Supplementary Note: Sequence variants of a nanobody against a heavy-metal-associated domain protein from Granulicella

The target is a heavy-metal-associated domain-containing protein from Granulicella, and the binder is a nanobody of 115 residues. All structures and binding outcomes given here are inferred by computation; none is observed in an experiment.

Target sequence: MIRRKFLGLMTIVGAGGLASLKAAKALDTQNAAYKVTGFTCITCAVGLETVLQRKRGIVRVNATYPEAIATITYNPGLISEQTIIQTIKDLGFQAQAINRS
Starting binder sequence: QVQLQESGGGLVQPGGSLRLSCAASGSISSIAMAGWYRQPPGKQREWVATIFGDDLTRYADSVKGRFAISRDNAKNTVYLQMNDLKPEDTAVYYCNALAGGELSWGQGTQVTVSS

Residues are numbered sequentially along each chain as shown, so binder numbers do not follow an antibody numbering scheme. Domains of this family typically bind metal ions through a pair of cysteines, here probably target Cys41 and Cys44. The modelled site includes this region: a loop with target Gly38 and Cys41, the start of a helix with target Thr43 and Cys44, and a second segment running from target Asp90 to Phe93.

In the starting design, binder Arg58 (CDR2) hydrogen-bonds to the backbone of target Gly38 and Gly92 and rests against Phe93. Binder Phe52 and Leu56, also in CDR2, contact target Thr43 and Cys44, and Cys41, respectively. In CDR3, binder Asn96 hydrogen-bonds to the backbone of target Asp90, Leu98 meets Val51, and Leu103 meets Asp90. Binder Met33 (CDR1) lies against target Leu91. The framework contributes Tyr37, which hydrogen-bonds to the backbone of target Asp90 and Gly92; Arg45, which forms a salt bridge with Asp90; Trp47 on Gly92; and Trp105 on Asp90. Each variant below is compared with the current lead, which is at first the starting design.

Variant 1. Swapped into the current lead, the Arg58Met mutation is predicted to impair binding to the target. Binder Arg58 sits in CDR2, where it hydrogen-bonds to the backbone of target Gly38 and Gly92 and touches Phe93. The model does not place Met58 reliably, so its new contacts are unknown. A likely reason for the loss is that methionine, being nonpolar, cannot replace arginine's hydrogen bonds. The starting design remains the current lead.

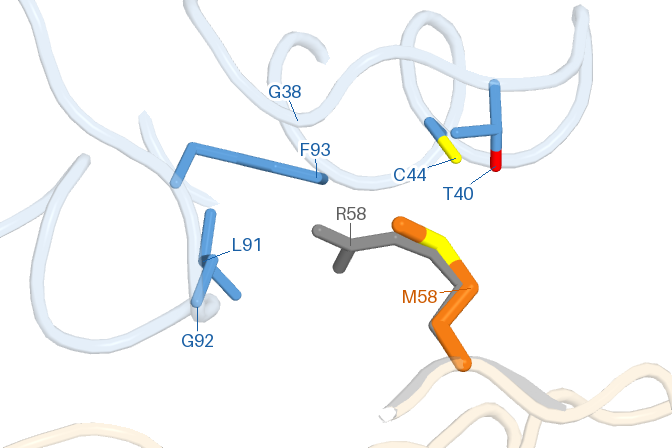
Close-up of Arg58Met laid onto the earlier design's pose, with the old side chain gray, the new one orange, and target Gly38, Thr40, Cys44, Leu91, Gly92 and Phe93 blue. These views use one predicted model apiece and draw its polar contacts as dashes; only those that persist from model to model count as bonds in the text.

Variant 2. It is binding to the target that is assessed for the Asp54Leu/Arg58Glu/Asn96Lys variant; the variant is predicted to bind less strongly than the current lead. Binder Asp54 (CDR2) only grazes target Thr43, whereas Arg58 holds the backbone of Gly38 and Gly92, and Asn96 (CDR3) holds that of Asp90. None of the three new side chains has a dependable position. Glutamate reverses the charge at position 58, which may disrupt the contacts there, but the three effects cannot be separated. The starting design is still the current lead.

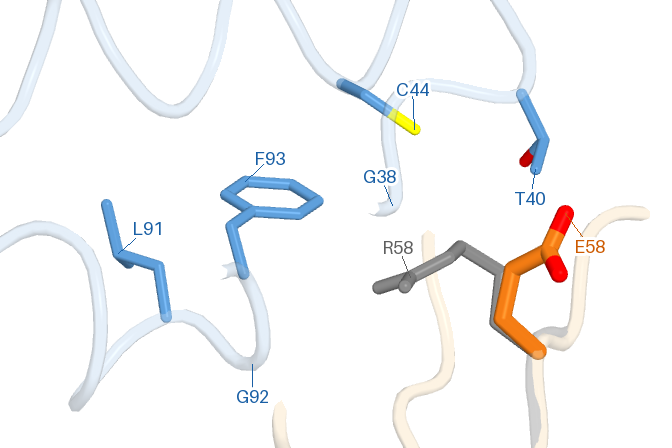
Close-up of Arg58Glu laid onto the earlier design's pose, with target Gly38, Thr40, Cys44, Leu91, Gly92 and Phe93.

Variant 3. The Ala32Phe/Gly53Ser variant's predicted affinity probably rises above that of the current lead. Neither binder Ala32 (CDR1) nor Gly53 (CDR2) has a steady contact beforehand. Phe32 now lies against target Thr43, Val46 and Gly47 on the helix, and the unchanged binder Leu98 gains Gly47. Ser53 still makes no steady contact. The large nonpolar ring of phenylalanine plausibly helps by covering helix surface that alanine leaves open, although serine's share is not isolated. This variant becomes the current lead.

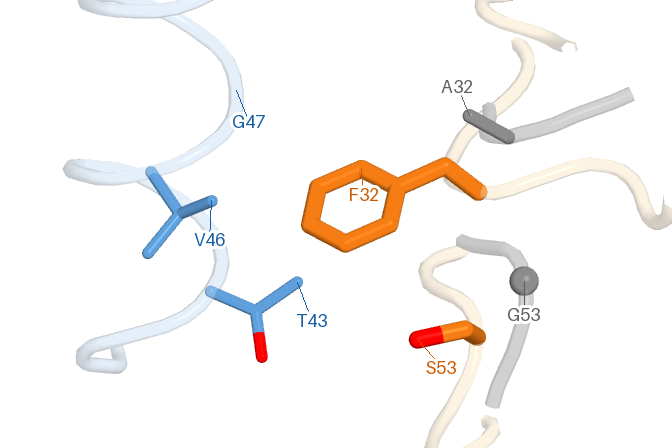
Close-up of Ala32Phe/Gly53Ser with target Thr43, Val46 and Gly47.

Variant 4. Swap in Phe52Tyr and the binder ends up, by prediction, binding about as well as the current lead. Binder Phe52 (CDR2) rests on target Thr43 and Cys44; Tyr52 keeps Cys44, gives up Thr43 and reaches Phe93 instead. Both side chains are aromatic, and one contact is exchanged for another, which probably explains the small net effect. The mutation is not carried forward, and the current lead keeps Phe52.

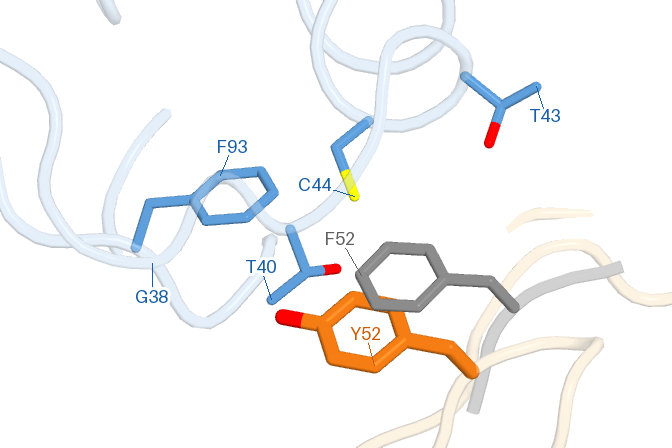
Close-up of Phe52Tyr with target Gly38, Thr40, Thr43, Cys44 and Phe93.

Variant 5. Swapped into the current lead, the Phe52Tyr/Leu56His/Glu102Asp change is predicted to boost binding to the target. Binder Tyr52 again touches target Cys44 and Phe93, and here it also hydrogen-bonds to the backbone of Gly38. In CDR2, Leu56 sits on target Cys41, while His56 moves to Thr40. In CDR3, Asp102 keeps the salt bridge that Glu102 makes with target Arg54, as both are acidic. Since Phe52Tyr alone leaves binding level, the gain presumably needs one or both of the other mutations, but which one is unresolved. All three are carried into the new current lead.

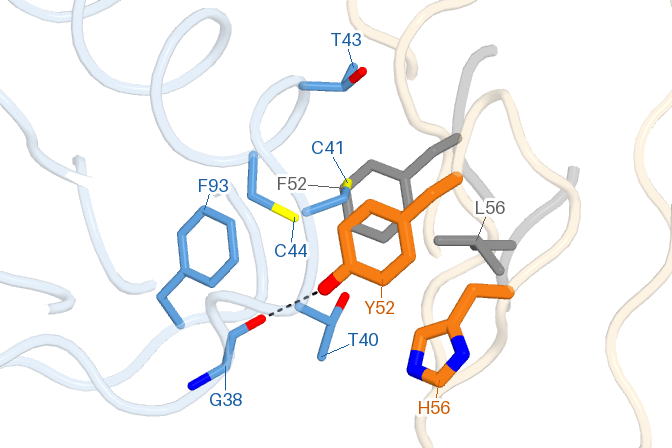
Close-up of Phe52Tyr/Leu56His with target Gly38, Thr40, Cys41, Thr43, Cys44 and Phe93.

Variant 6. It is binding to the target that is assessed for the Leu98Arg variant; the variant is predicted to bind far less strongly than the current lead. Binder Leu98 lies in CDR3 against target Gly47 and Val51 on the helix. Arg98 cannot be placed with confidence. Because this is a single mutation, the loss belongs to position 98, and the likely cause is a large charged group replacing a nonpolar one beside nonpolar Val51. The current lead is unchanged.

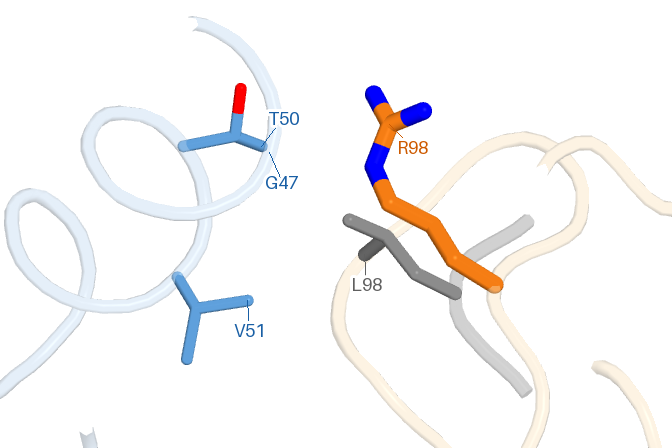
Close-up of Leu98Arg laid onto the earlier design's pose, with target Gly47, Thr50 and Val51.

Variant 7. The Tyr52Asp/Asp54Tyr/Gly100Asn variant's predicted affinity probably rises above that of the current lead. In CDR2, binder Tyr52 gives up its hydrogen bond to the Gly38 backbone and its contacts with target Cys44 and Phe93; Asp52 hydrogen-bonds to Thr40 and touches Cys41. Asp54 has no steady contact, whereas Tyr54 covers target Cys41 and Thr43. In CDR3, residue 100 grazes target Arg54 before and after. Binder Met33 loses Leu91. The new aromatic surface at position 54 may outweigh these losses, though no single mutation is isolated. All three enter the new current lead.

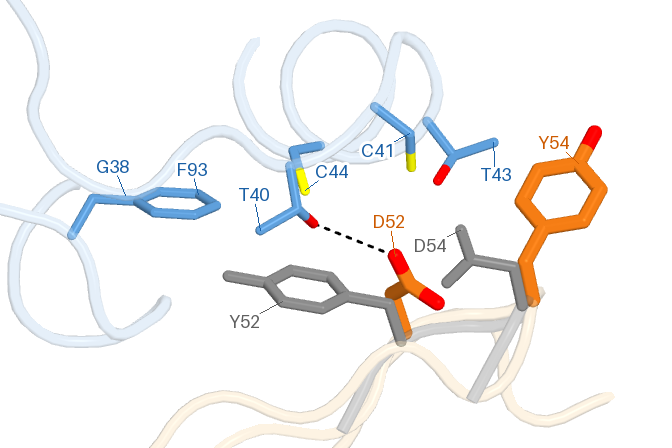
Close-up of Tyr52Asp/Asp54Tyr with target Gly38, Thr40, Cys41, Thr43, Cys44 and Phe93.

Variant 8. Swap in Thr50Trp/Leu103Ile and the binder ends up, by prediction, a far weaker binder. Binder Thr50 (CDR2) makes only slight contact with target Leu91 and Gly92, and Leu103 (CDR3) rests on Asp90 and Leu91. The model settles on no trustworthy position for either replacement. Tryptophan is much larger than threonine and may not fit here, but the pair is not tested separately. The current lead stays as it is.

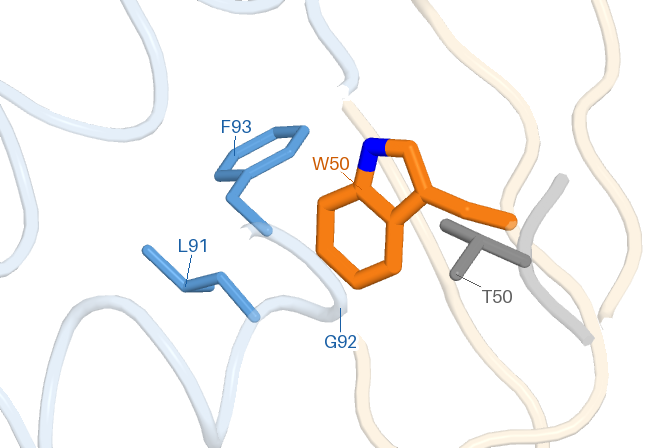
Close-up of Thr50Trp with target Leu91, Gly92 and Phe93.

Variant 9. Swapped into the current lead, the Phe32Tyr/Arg58Ile/Asn100Gln change is predicted to impair binding severely. Binder Phe32 covers target Thr43, Val46 and Gly47; Arg58 bonds to the backbone of Gly38 and Gly92 and touches Gly38 and Thr40; Asn100 scarcely meets Arg54. The new contacts are too uncertain to describe. Isoleucine, like methionine in variant 1, cannot supply arginine's hydrogen bonds, which may be part of the loss. None of the three is kept.

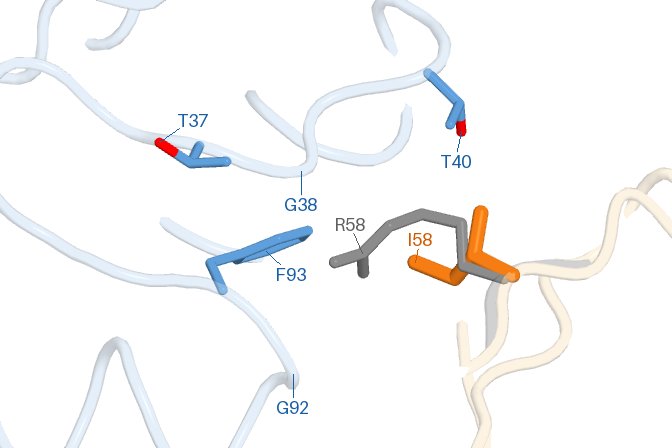
Close-up of Arg58Ile laid onto the earlier design's pose, with target Thr37, Gly38, Thr40, Gly92 and Phe93.

Variant 10. It is binding to the target that is assessed for the Thr50Gly/Tyr54Phe/Leu98Gly variant; the variant is predicted to bind far less strongly than the current lead. Binder Thr50 is a marginal contact, Tyr54 covers target Cys41 and Thr43, and Leu98 covers Gly47 and Val51. No replacement has a reliable position. Glycine at position 98 removes the nonpolar side chain altogether, a plausible contributor alongside the two CDR2 mutations. The current lead is retained.

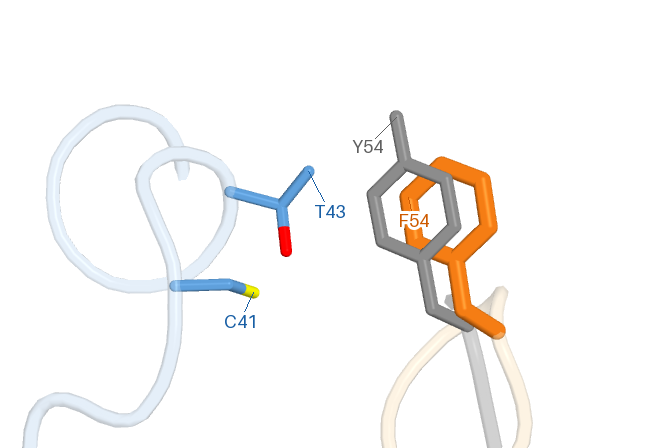
Close-up of Tyr54Phe laid onto the earlier design's pose, with target Cys41 and Thr43.

Variant 11. The Phe32Pro/Arg58Lys/Leu98Gly variant's predicted affinity probably sinks far below that of the current lead. Binder Phe32 and Leu98 both lie on the target helix, at Thr43, Val46 and Gly47 and at Gly47 and Val51, while Arg58 hydrogen-bonds to the backbone of Gly38 and Gly92. The replacements cannot be positioned confidently. Lysine keeps the positive charge at position 58, so the loss of nonpolar surface at 32 and 98 may matter more, but this remains unproven. The current lead does not change.

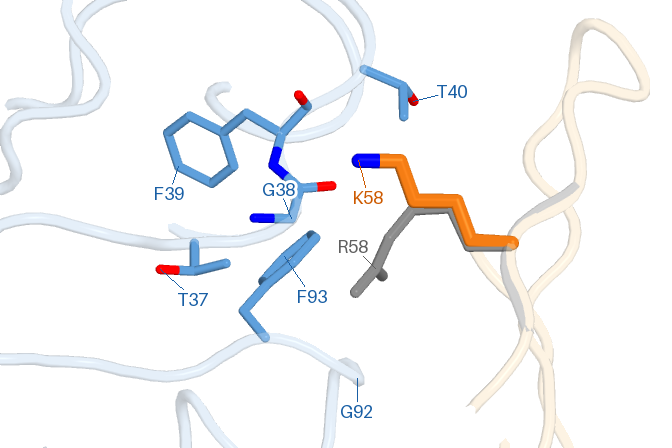
Close-up of Arg58Lys laid onto the earlier design's pose, with target Thr37, Gly38, Phe39, Thr40, Gly92 and Phe93.

Variant 12. Swap in Leu98Thr/Gly101Arg/Leu103Val and the binder ends up, by prediction, a far weaker binder. All three positions are in CDR3: binder Leu98 meets target Gly47 and Val51, Gly101 hydrogen-bonds to Arg54 through its own backbone, and Leu103 meets Asp90 and Leu91. The model leaves the new side chains unresolved. Arginine at position 101 brings a positive charge close to target Arg54, and this repulsion may contribute. The mutations are dropped.

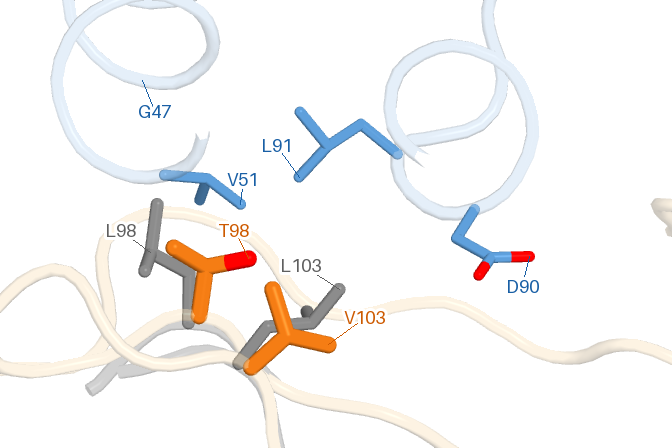
Close-up of Leu98Thr/Leu103Val laid onto the earlier design's pose, with target Gly47, Val51, Asp90 and Leu91.

Variant 13. Swapped into the current lead, the Ile28Val mutation is predicted to boost binding to the target. Binder residue 28, in CDR1, has no steady target contact as isoleucine or as valine. The differences appear elsewhere: binder Ser53 now touches target Thr43, and Leu103 adds Val51. These gains fit the better outcome, but the contacts do not show how a slightly smaller nonpolar side chain at position 28 would bring them about. Val28 joins the new current lead.

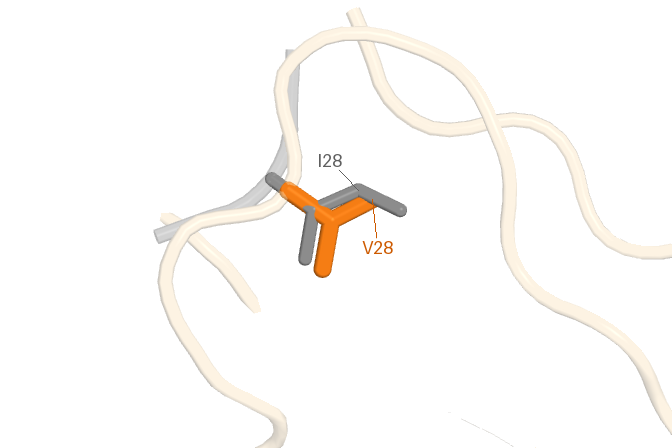
Close-up of Ile28Val, with no target residue close enough to be drawn.

Variant 14. It is binding to the target that is assessed for the Thr50Lys/Tyr54Phe variant; the variant is predicted to bind less strongly than the current lead. Binder Lys50 makes fuller contact than Thr50, reaching target Leu91, Gly92 and Phe93, while Phe54 keeps Cys41 but loses Thr43. More contact at position 50 therefore does not bring better predicted binding. Lysine's charge may sit poorly beside nonpolar Leu91 and Phe93, though the change at 54 could also be responsible. The current lead keeps Thr50 and Tyr54.

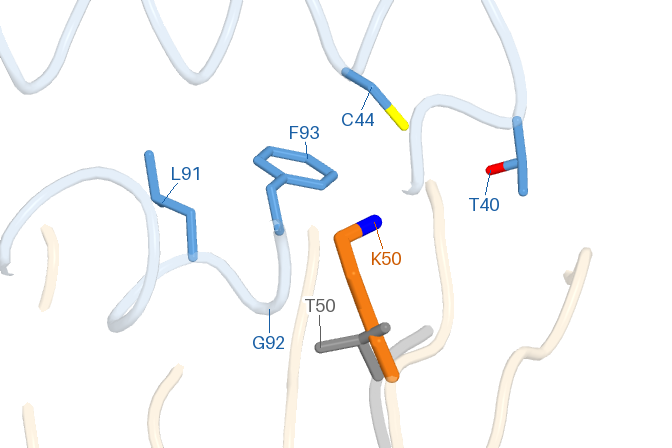
Close-up of Thr50Lys with target Thr40, Cys44, Leu91, Gly92 and Phe93.

Variant 15. The Ser53Gly/Tyr54Glu/Leu103Gln variant's predicted affinity probably sinks far below that of the current lead. Binder Ser53 touches target Thr43, Tyr54 covers Cys41 and Thr43, and Leu103 reaches Val51, Asp90 and Leu91. Where the new side chains settle is unclear. Glutamine is polar and suits nonpolar Val51 and Leu91 less well than leucine does, a possible factor among three. The current lead stands.

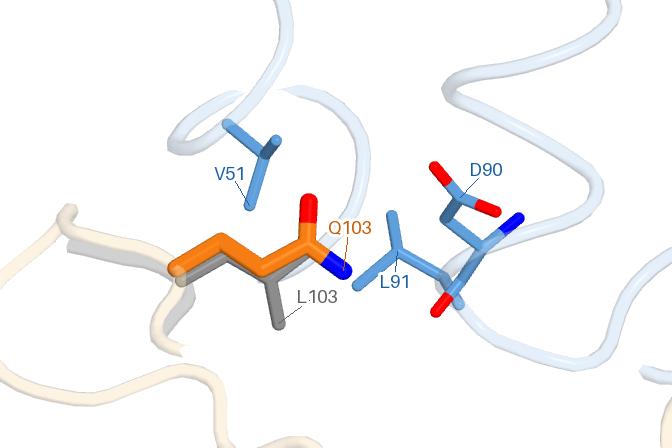
Close-up of Leu103Gln laid onto the earlier design's pose, with target Val51, Asp90 and Leu91.

Variant 16. Swap in Tyr54Trp/Arg58Lys/Asp102Ala and the binder ends up, by prediction, a far weaker binder. Binder Tyr54 lies on target Cys41 and Thr43; Arg58 touches Gly38 and Thr40 and hydrogen-bonds to the backbone of Gly92; Asp102 forms a salt bridge with Arg54. The replacements have no well-defined contacts. Alanine is uncharged and cannot maintain that salt bridge, which probably adds to the loss. None of the mutations is adopted.

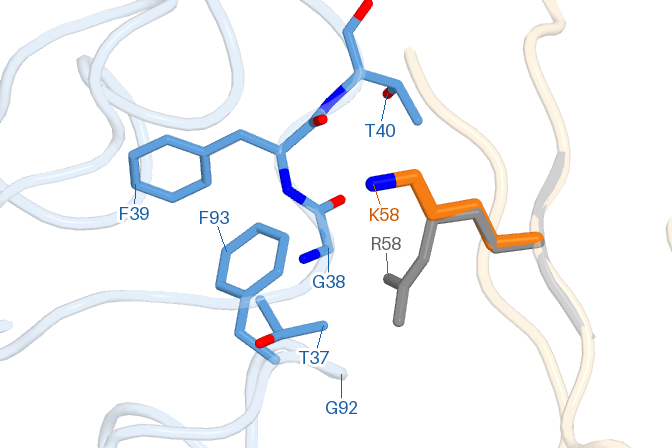
Close-up of Arg58Lys laid onto the earlier design's pose, with target Thr37, Gly38, Phe39, Thr40, Gly92 and Phe93.

Variant 17. Swapped into the current lead, the Phe32His/Tyr54Ile/Leu98Thr change is predicted to impair binding severely. Binder Phe32 covers target Thr43, Val46 and Gly47, Tyr54 covers Cys41 and Thr43, and Leu98 covers Gly47 and Val51. The model gives no firm placement after the change. Histidine and threonine are more polar than the residues they replace, which may weaken the nonpolar contact with the helix. The current lead remains in place.

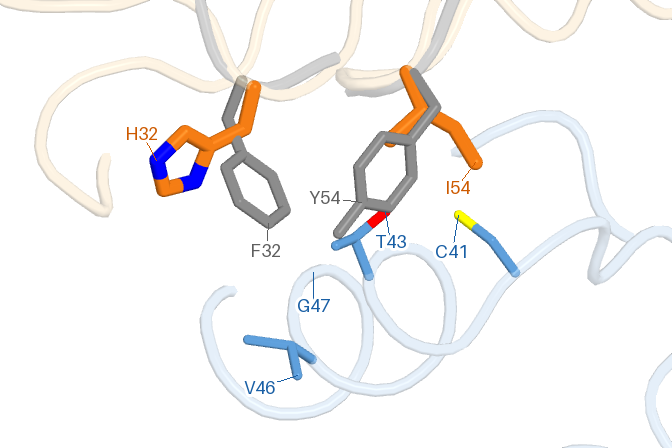
Close-up of Phe32His/Tyr54Ile laid onto the earlier design's pose, with target Cys41, Thr43, Val46 and Gly47.

Variant 18. It is binding to the target that is assessed for the Phe32Tyr/Asn96Tyr/Leu103Val variant; the variant is predicted to bind far less strongly than the current lead. Binder Phe32 lies on the helix at target Thr43, Val46 and Gly47, Asn96 hydrogen-bonds to the backbone of Asp90, and Leu103 meets Val51, Asp90 and Leu91. The new arrangement cannot be read with confidence. Tyrosine is much bulkier than asparagine and may not preserve the hydrogen bond at 96, but the three mutations are not separated. The current lead is not replaced.

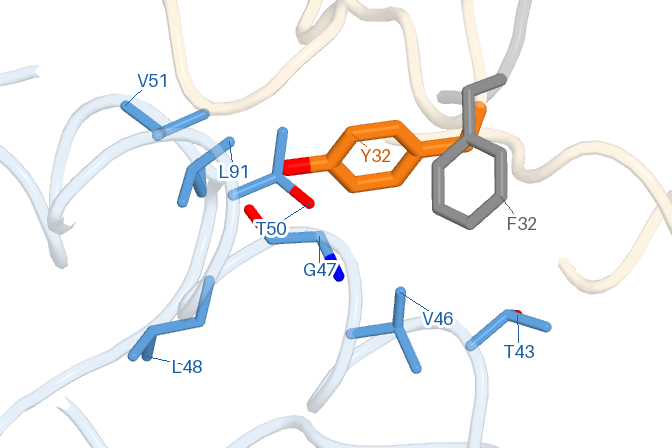
Close-up of Phe32Tyr laid onto the earlier design's pose, with target Thr43, Val46, Gly47, Leu48, Thr50, Val51 and Leu91.

The best design overall is therefore the one reached with Ile28Val. It is predicted to bind far more strongly than the starting design, and its modelled interface carries moderate confidence.

Final binder sequence: QVQLQESGGGLVQPGGSLRLSCAASGSVSSIFMAGWYRQPPGKQREWVATIDSYDHTRYADSVKGRFAISRDNAKNTVYLQMNDLKPEDTAVYYCNALANGDLSWGQGTQVTVSS

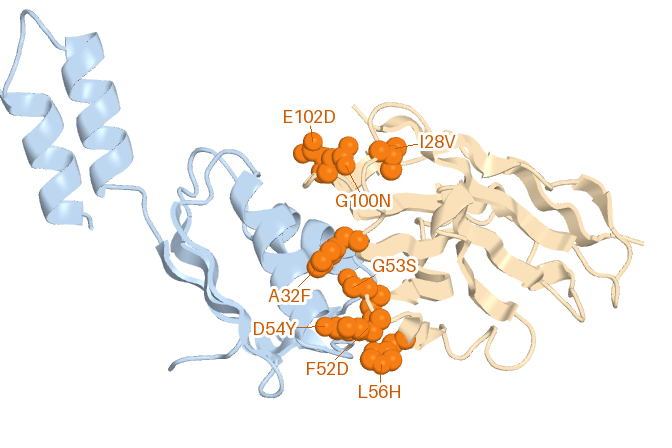
The whole final complex, with the target pale blue, the binder pale orange, and the side chains that differ from the start shown as orange spheres.

What this target wants from a binder, as far as the predictions show, is nonpolar contact on its helix, framed by polar and charged contacts. Binder Phe32 and Leu98 cover the helix around target Thr43, Val46, Gly47 and Val51. The predictions favor leucine at 98: arginine alone is strongly unfavorable, and glycine and threonine appear only in failing combinations. Phenylalanine is favored at 32, where tyrosine, proline and histidine also fail, but always with other changes. Leucine is likewise the safer choice at 103.

Near the cysteines, the favored CDR2 combination is Asp52, Tyr54 and His56, although their separate contributions are unknown. Arg58 is best kept: methionine alone weakens predicted binding, and glutamate, isoleucine and lysine fare no better in combinations. Asn96 matches the backbone of target Asp90, and an acidic residue at 102 suits target Arg54. At binder position 50, small threonine is preferred over the tryptophan, glycine and lysine tried in combinations. Framework Tyr37, Arg45, Trp47 and Trp105 contact the segment from Asp90 to Gly92 but are never varied, so keeping them is prudent rather than tested.

The predictions advise against placing charge at position 98, giving up the hydrogen bonds of Arg58, or judging a mutation by its number of contacts alone.